# Reading an Interface: A Binder for a SWIM-Type Domain

## How the starting design sits

The target is a SWIM-type domain-containing protein, perhaps only one domain of it. The binder is a 93-residue minibinder.

Target sequence: MDPSFMKKIEKAKDYAVQPDRIKIKTYQAEFRGDNGNHTITYEGEQWHCDCDYYVGRENCTHVMAMQIMLEGMVSTEFLVSQQV

Starting design: DPDYLELEIEINIYTPDGSDSLTMRFTLEAPKDDDDIIAITMIALGIRVVTAVDPSMEDDFFDAAENADVGKDSASVDFTAKNGYSVDIRASS

This is the structural model for those sequences.
Amino acid sequence: MDPSFMKKIEKAKDYAVQPDRIKIKTYQAEFRGDNGNHTITYEGEQWHCDCDYYVGRENCTHVMAMQIMLEGMVSTEFLVSQQV
Amino acid sequence: DPDYLELEIEINIYTPDGSDSLTMRFTLEAPKDDDDIIAITMIALGIRVVTAVDPSMEDDFFDAAENADVGKDSASVDFTAKNGYSVDIRASS
């Protein structure tokens, strides 16, 4: 084990609790499973999901789960908008 | 922005029987404050995603990260956690 690399792991742990140091510009998630495939995207500070519930409502449980997972690494304006 | 490095990170997580998977692809910026920022950012993003999927994978993730494959412009880690999930993360600039 490289002692200098262990310091990098500790720095990564610090970054993980300081999410404003990492700014996600674009994001795509693809869920593949027995009940079908769904794609969630984040680009231009806007979320999209291809599930039927998202269409026409601009929100769904898939987008909300991703917003929680990535809290602080994406624009907080979208999180506030989704809560309203 | 000259103070930030643009990175691409891909995370793949598979259920134990391989029937379900999550593939996440990110384009992101990280501050140029360490020569190993690619690996640091990969691990920081990876732990947030992995623990959101199943918190019990935290120790398995950090154990795997100690042996991350680190290149000049890239980093990667893969492992099978004790819960049976398979995780593969790749970062590049």
């Amino acid at each position: 084990m490289d002692p200098s690399f262990m310091k990098k792991i500790e720095k990564a742990k610090d970054y993980a609790v300081q999410p404003d140091r990492i700014k996600i510009k674009t994001y795509q998630a693809e869920f593949r499973g027995d009940n079908g495939n769904h794609t969630i995207t984040y680009e231009g500070e806007q979320w999209h999901c291809d599930c039927d519930y998202y269409v026409g409502r601009e929100n769904c449980t898939h987008v909300m789960a991703m917003q929680i997972m990535l809290e602080g690494m994406v624009s907080t304006e979208f999180l506030v908008s989704q809560q309203v | 922005d000259p103070d930030y490095l643009e990175l691409e990170i891909e995370i793949n997580i598979y259920t134990p029987d391989g029937s379900d998977s999550l593939t996440m692809r990110f384009t992101l910026e990280a501050p140029k404050d360490d020569d190993d920022i690619i690996a640091i950012t990969m691990i920081a993003l990876g732990i947030r995603v992995v623990t959101a999927v199943d918190p019990s994978m935290e120790d398995d993730f950090f154990d795997a990260a100690e042996n991350a494959d680190v290149g000049k412009d890239s980093a990667s880690v893969d492992f099978t956690a004790k819960n049976g999930y398979s995780v593969d993360i790749r970062a590049s600039s």

The binder's strand 2 (residues 20 to 31) runs alongside the target's strand from Lys23 to Arg32, joined by backbone hydrogen bonds. An acidic loop (Asp33 to Asp36) follows, facing the target's Lys8, Lys11 and Arg21. Helix 1 then crosses the target's helices, with Ile40 and Ala44 near Ala12 and Tyr15, and Arg48 hydrogen-bonding to the backbone of Ala16, Met69 and Glu71. Helix 2 adds Phe62 and Glu66 near the target's Ile9.

Structures and outcomes alike come from a prediction model, and none has been confirmed by experiment. Each design below is compared with the parent sequence, meaning the best design so far.

## Strand 2, the acidic loop and both helices

Q: Is binding to the target worse or better with Met24Gln + Ala52Ser + Phe62Ile?

A: Far better, by prediction, so all three edits carry forward. On strand 2, Met24 lies against the target's Tyr27, Ala29 and Met69; Gln24 gives up Met69 but adds a hydrogen bond to Tyr27. On helix 1, Ser52 keeps Ala52's contact with Met69. On helix 2, Ile62 keeps Phe62's contact with Lys13 and loses Ile9. The polar Gln24 may suit the tyrosine, though the three edits can't be separated.

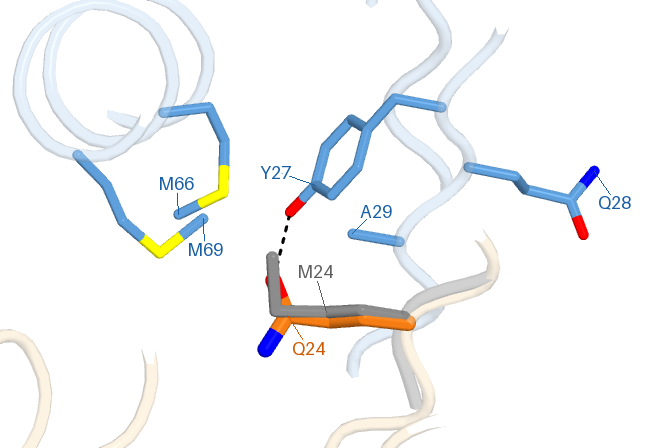
Met24Gln beside the target's Tyr27, Ala29 and Met69, with the old side chain gray, the new one orange and the target's residues blue. In every panel, a dashed line is a polar contact in that particular model; the text follows the consensus of the predictions, so the two can differ.

Q: What's the likely effect of Asp20Glu + Arg25Leu + Asp34Ala + Ile47Thr?

A: Likely no real change, so the parent sequence stays. At the start of strand 2, Glu20 loses Asp20's hydrogen bond to the backbone of the target's Asp34 but gains contact with Phe31. Leu25 keeps the backbone bonds to Gln28 and loses a salt bridge with Glu30. In the loop, Ala34 drops salt bridges with Lys8 and Lys11. On helix 1, Thr47 loses Ile47's contacts with Lys13 and Ala16. The contacts alone would suggest a loss, and they don't explain the even result.

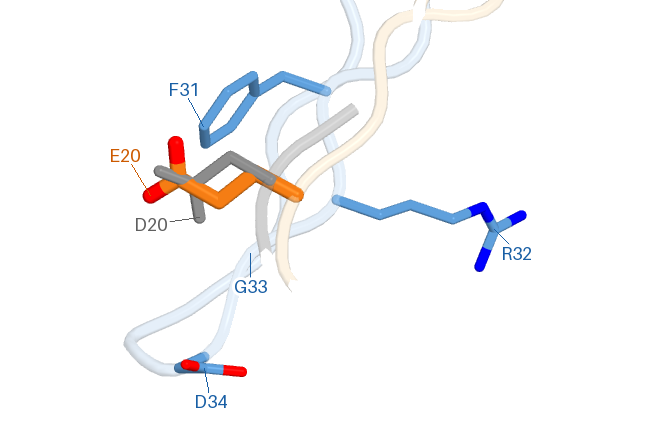
Asp20Glu near the target's Phe31, Gly33 and Asp34.

Q: Would the Phe26His + Leu28Ile + Ala39Asp variant be preferred over the parent sequence for engaging the target?

A: No, the parent sequence is predicted to bind better. On strand 2, His26 keeps the target's Tyr27 and Leu70 but loses Ile24, while Ile28 keeps Ile24 but loses Ile22. On helix 1, Asp39 swaps Ala39's contact with Phe5 for a salt bridge with Lys8. The lost greasy contact between residue 28 and Ile22 may contribute, but the edits came together.

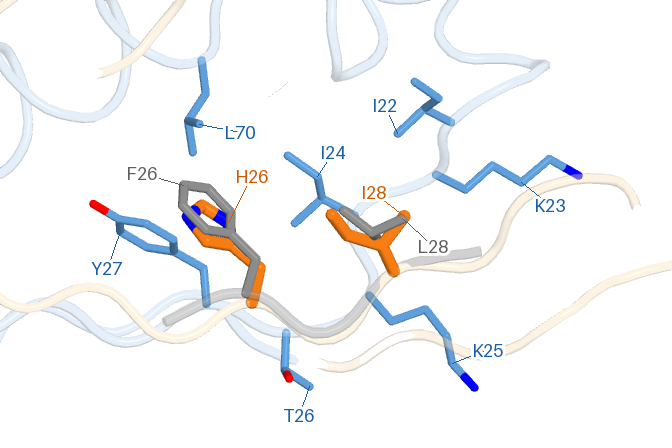
Phe26His and Leu28Ile near the target's Ile22, Ile24, Tyr27 and Leu70.

## Helix 2 and the arginine of helix 1

Q: Choose one label for Glu6Met + Asp36Asn + Glu66Gln + Ala68Arg: beneficial, detrimental, or neutral.

A: Neutral, by prediction, and the parent sequence stays. Met6, on strand 1, loses Glu6's salt bridge with the target's Lys25, and Asn36, in the loop, loses one with Lys8. On helix 2, Gln66 keeps Met1 and picks up Phe5 while leaving Met6 and Ile9. Just beyond it, Arg68 lies against Lys8, a positive charge beside another. So much lost charge pairing looks costly, and the contacts don't show what makes up for it.

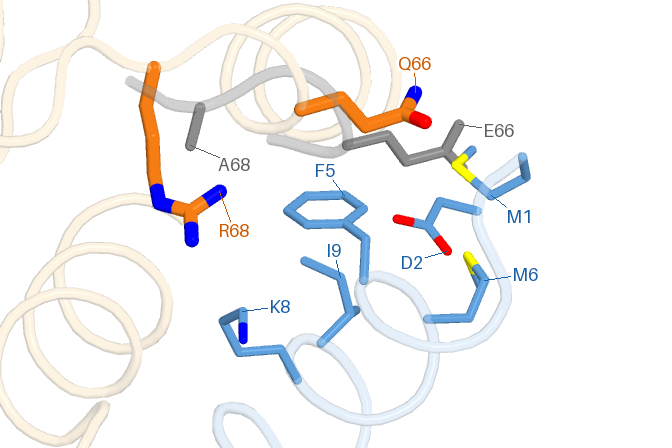
Glu66Gln and Ala68Arg near the target's Met1, Phe5, Met6, Lys8 and Ile9.

Q: Would you expect Leu28Glu + Arg48Ala + Glu66Arg to loosen this binder's hold on the target?

A: Yes, the model expects a looser hold, and the parent sequence stays. Glu28 still lies on the target's Ile22 and Ile24, now with a charge against greasy side chains. On helix 1, Ala48 loses every hydrogen bond Arg48 makes to the backbone of Ala16, Met69 and Glu71. On helix 2, Arg66 touches Phe5 instead of Met1, Met6 and Ile9. The missing Arg48 bonds are a likely contributor, though not an isolated one.

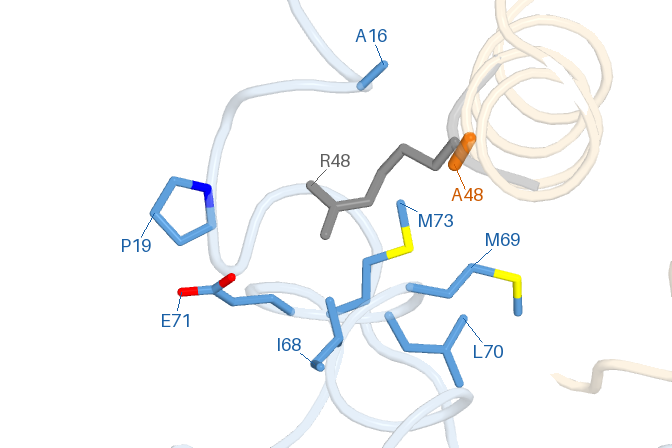
Arg48Ala near the target's Ala16, Met69, Glu71 and Met73.

## The end of strand 2, the loop and the start of helix 1

Q: Is the Thr27Asn + Ile37Met variant a weaker or stronger partner for the target?

A: Stronger, the prediction suggests, and both edits carry forward. Near the end of strand 2, Asn27 keeps the backbone bonds to the target's Lys25 and Thr26 and a side-chain bond to Thr26, losing only Thr27's extra bond to the Thr26 backbone. At the start of helix 1, Met37 settles against Tyr15, which Ile37 only grazes. Methionine's longer side chain may account for that reach, but the gain belongs to the pair.

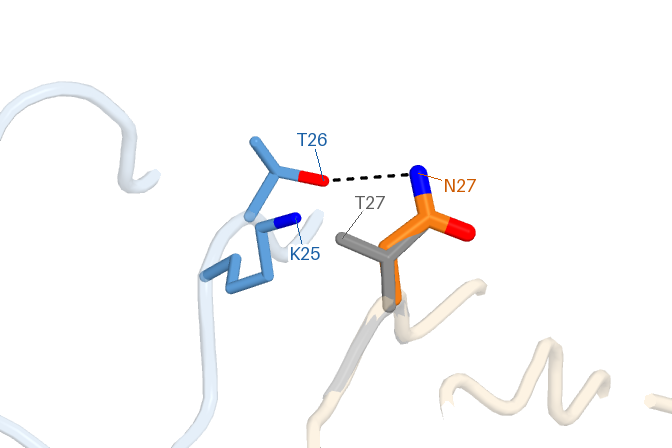
Thr27Asn near the target's Lys25 and Thr26.

Q: Is binding to the target worse or better with Asp33Val + Asp34Tyr + Ala44Trp?

A: Worse, by prediction, so the parent sequence stays. In the loop, Val33 loses Asp33's hydrogen bond to the target's Tyr15 and its salt bridge with Arg21; Tyr34 loses salt bridges with Lys8 and Lys11. On helix 1, Trp44 gains Ile22 and Met73 and loses Tyr15. Asp34Ala sits in an earlier design that holds even, so the lost charge at position 33 may matter more, though Trp44 is not ruled out.

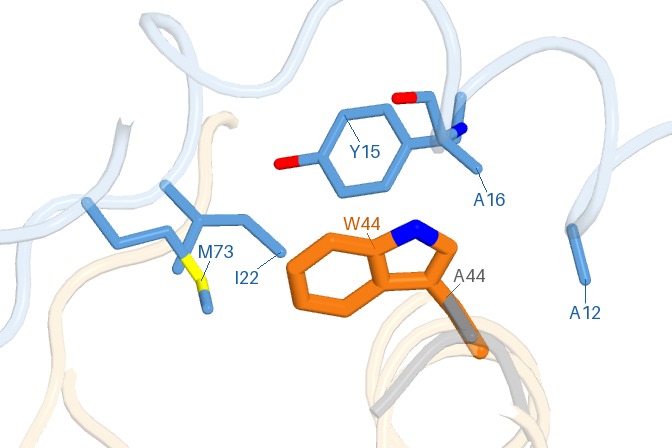
Ala44Trp near the target's Ala12, Tyr15, Ala16, Ile22 and Met73.

Q: What's the likely effect of Phe26Tyr + Glu29Val + Arg48Gln?

A: Likely a large loss in binding, and the parent sequence stays. Tyr26 keeps all of Phe26's contacts. Val29 keeps the backbone bond to the target's Lys23 but leaves Lys25. Gln48 holds only the backbone of Ala16, without Arg48's bonds to Met69 and Glu71. The shorter, uncharged glutamine seems a poor stand-in for arginine, though Glu29Val may share the blame.

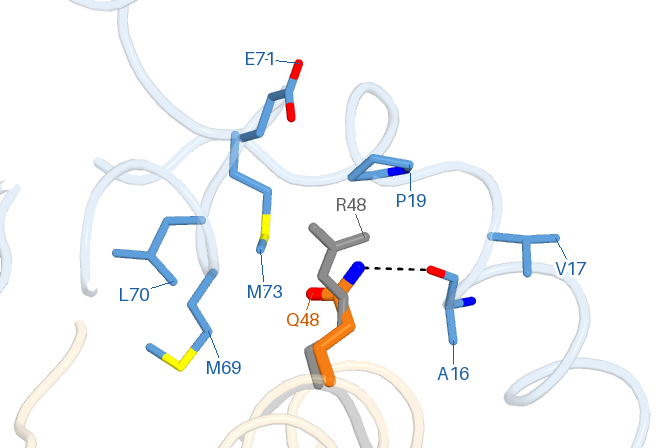
Arg48Gln near the target's Ala16, Met69, Glu71 and Met73.

Q: Would the Asp36Asn + Met37Ile + Glu66Pro + Asp69Ser variant be preferred over the parent sequence for engaging the target?

A: No, the parent sequence is predicted to bind better. Asn36 still rests on the target's Lys8 but has no salt bridge. Ile37 slips back to grazing Tyr15. On helix 2, Pro66 keeps Met1 and Ile9 and loses Met6; just past it, position 69 has no lasting contact either way. The weakened grip on Tyr15 may contribute, but the four edits can't be told apart.

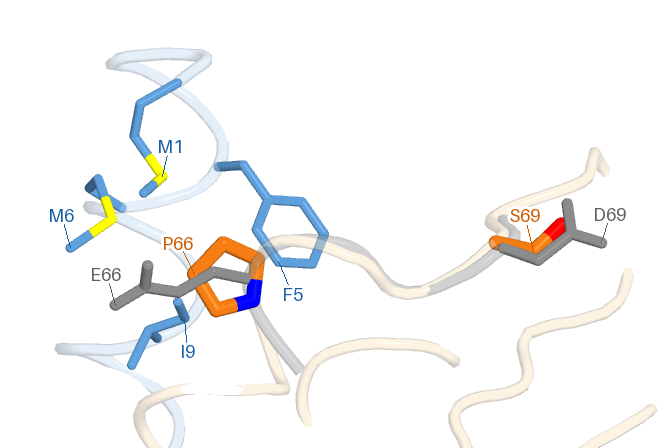
Glu66Pro and Asp69Ser near the target's Met1, Phe5, Met6 and Ile9.

## The middle of strand 2 and the far half of helix 1

Q: Choose one label for Thr23Arg + Asn27His + Val49Trp: beneficial, detrimental, or neutral.

A: Detrimental, by prediction, and the parent sequence stays. On strand 2, Arg23 keeps the backbone bonds to the target's Glu30, and His27 keeps those to Lys25 and Thr26 but loses the side-chain bond to Thr26. On helix 1, Trp49 keeps Val49's contact with Met69 and adds Met66. Tryptophan's bulk may fit poorly there, but the contacts don't settle it.

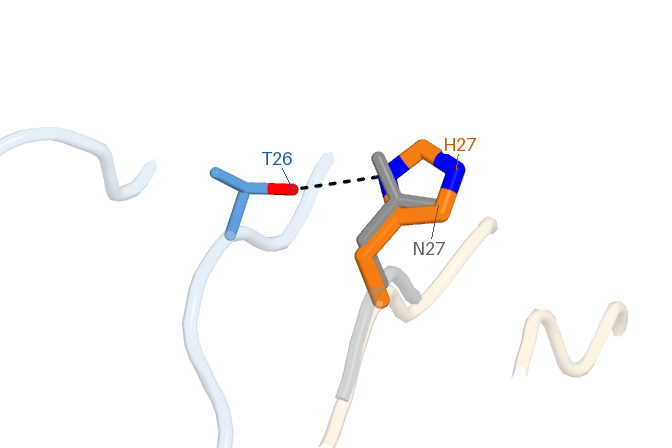
Asn27His beside the target's Thr26.

Q: Would you expect Ser19Lys + Leu22Ile to loosen this binder's hold on the target?

A: No, the predicted hold is about the same, so the parent sequence stays. Just before strand 2, Lys19 only brushes the target's Arg32, Gly33 and Asp34, as Ser19 does. On the strand, Ile22 keeps Leu22's contact with Phe31 and adds Ala29. Exchanging one greasy side chain for another of the same size plausibly changes little.

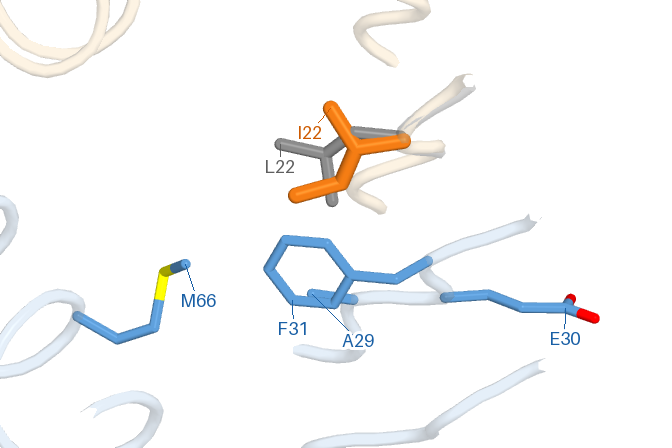
Leu22Ile near the target's Ala29, Phe31 and Met66.

Q: Is the Asp20Glu + Gln24Met + Pro31Glu + Val49Ile variant a weaker or stronger partner for the target?

A: Much weaker, the prediction suggests, and the parent sequence stays. Glu20 loses the bond to the backbone of the target's Asp34. Met24 regains Met69 but loses Gln24's hydrogen bond to Tyr27. At the end of strand 2, Glu31 all but leaves Arg21, where Pro31 rests. On helix 1, Ile49 still touches Met69. The lost Gln24 bond is a plausible contributor, though four edits share the result.

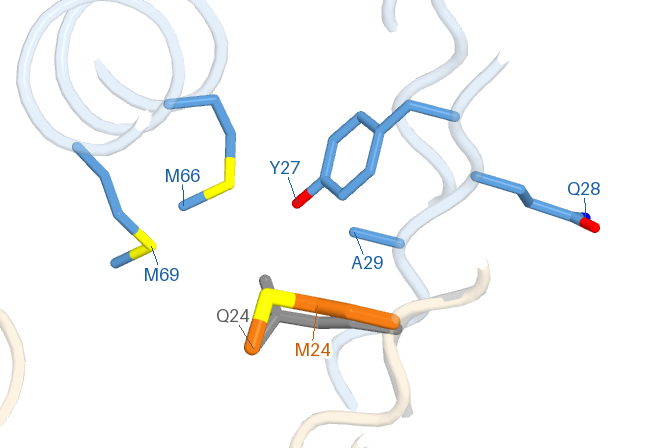
Gln24Met near the target's Tyr27, Ala29 and Met69.

## The lysine-facing loop and the strand's last turns

Q: Is binding to the target worse or better with Asp36Asn + Ala39Leu?

A: Neither; it is predicted to be about unchanged, and the parent sequence stays. Asn36 stays against the target's Lys8 without Asp36's salt bridge, and Asp34 loses its own link to Lys8. On helix 1, Leu39 leaves Phe5 and covers Lys8 instead. New contacts elsewhere, such as Ile43 on Ile9, may offset the lost charge pairing.

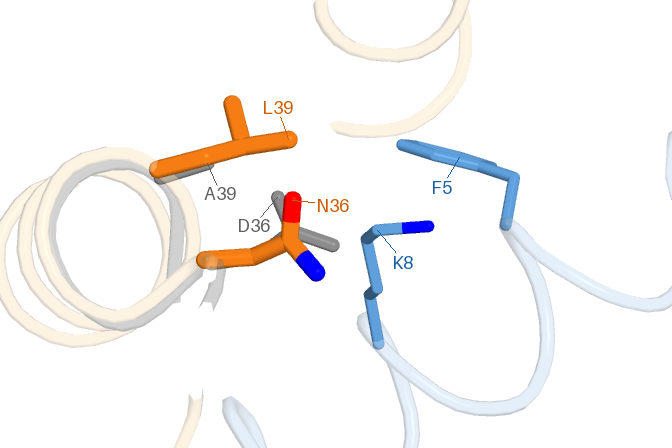
Asp36Asn and Ala39Leu near the target's Phe5 and Lys8.

Q: What's the likely effect of Asn27Arg + Ile62Leu?

A: Likely no real change, so the parent sequence stays. Arg27 keeps the backbone bonds to the target's Lys25 and Thr26, loses the side-chain bond to Thr26, and lies against Lys25 despite the like charge. On helix 2, Leu62 keeps Lys13 and loses Ile9. The surviving backbone pairing may matter more at position 27 than the side chain does.

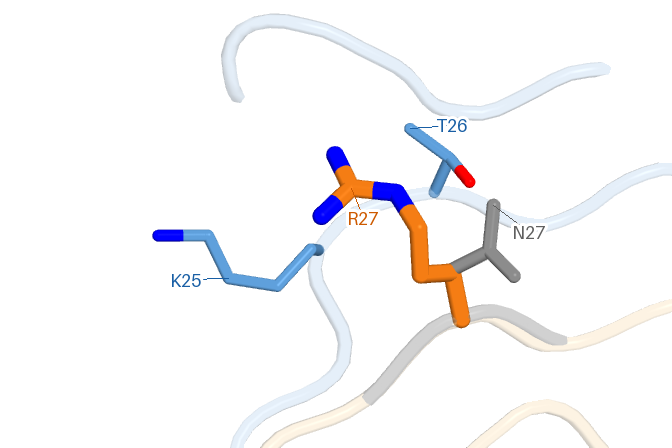
Asn27Arg near the target's Lys25 and Thr26.

## The faces of strand 2 and the core of helix 1

Q: Would the Leu22Lys + Arg25Leu + Phe26Ser + Ser52Glu variant be preferred over the parent sequence for engaging the target?

A: Yes, it is predicted to bind better, and all four edits carry forward. On strand 2, Lys22 leaves the target's Phe31 for Met66, and Leu25 keeps the backbone bonds to Gln28. Ser26 gives up Phe26's contacts with Ile24 and Leu70 and only grazes Tyr27. On helix 1, Glu52 stays on Met69. The contacts don't explain the gain, but they do suggest that a large greasy residue at 26 is dispensable.

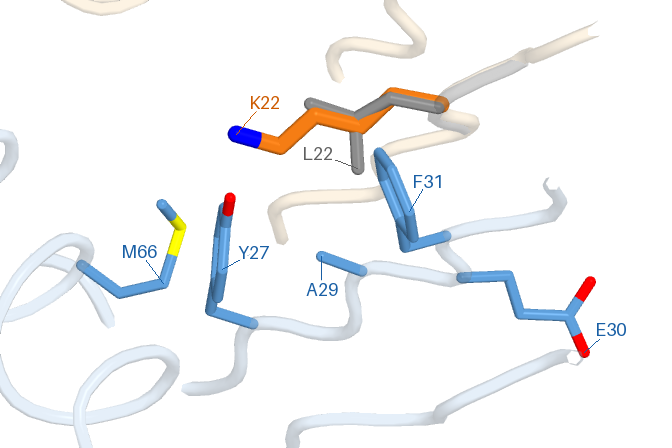
Leu22Lys near the target's Phe31 and Met66.

Q: Choose one label for Lys22Tyr + Pro31Ser + Ala44Pro: beneficial, detrimental, or neutral.

A: Detrimental, and by a wide margin in the prediction; the parent sequence stays. There, Lys22 lies on the target's Met66, Pro31 on Tyr15 and Arg21, and Ala44 on Ala12, Tyr15 and Ala16. With the edits, the model can't place the three new residues reliably, so there are no new contacts to read. Proline tends to disrupt a helix, which makes Ala44Pro a plausible contributor.

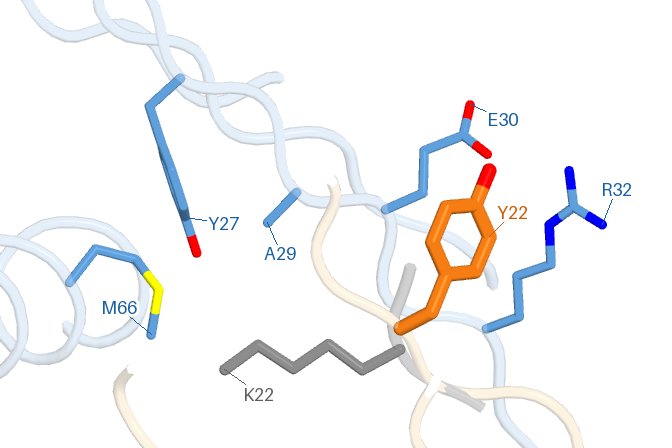
Lys22Tyr laid onto the earlier design's pose, near the target's Tyr27, Ala29, Phe31's neighbor Glu30, and Met66.

## The best design

The best design overall is the one that brings in Lys22, Leu25, Ser26 and Glu52. It is predicted to bind far better than the starting design, with a confidently modelled interface.

Final design: DPDYLELEIEINIYTPDGSDSKTQLSNLEAPKDDDDMIAITMIALGIRVVTEVDPSMEDDFIDAAENADVGKDSASVDFTAKNGYSVDIRASS

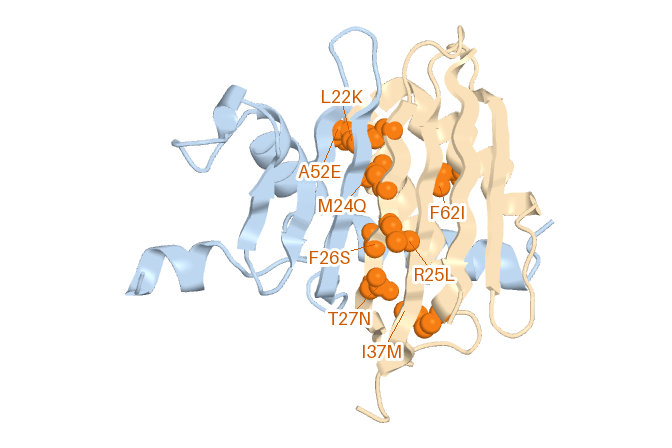
The whole final complex, target pale blue and binder pale orange, with side chains that differ from the start as orange spheres.

## What this target wants from a binder

The predictions favor a strand that pairs with the target's Lys23 to Arg32 through its backbone. Side chains at 22, 25 and 26 then have some freedom: Lys22, Leu25 and Ser26 all sit in the best design. Gln24 is favored for its bond to Tyr27, and Leu28 for its greasy contact with Ile22 and Ile24; isoleucine and glutamate at 28 both appear only in weaker designs.

On helix 1, Arg48 has the most consistent support, since both designs that replace it fall back. A small Ala44 is favored over tryptophan or proline, and Met37 over isoleucine for reaching Tyr15.

In the loop, Asp33 is worth keeping opposite Arg21 and Tyr15. Asp34 and Asp36 look more forgiving, as designs without one or the other can hold even. On helix 2, isoleucine or leucine serves at 62.

What the predictions advise against is trimming Arg48, putting a charge at 28, or placing proline within helix 1. Nearly all of this rests on edits made together, so each lesson is a lead to check one edit at a time.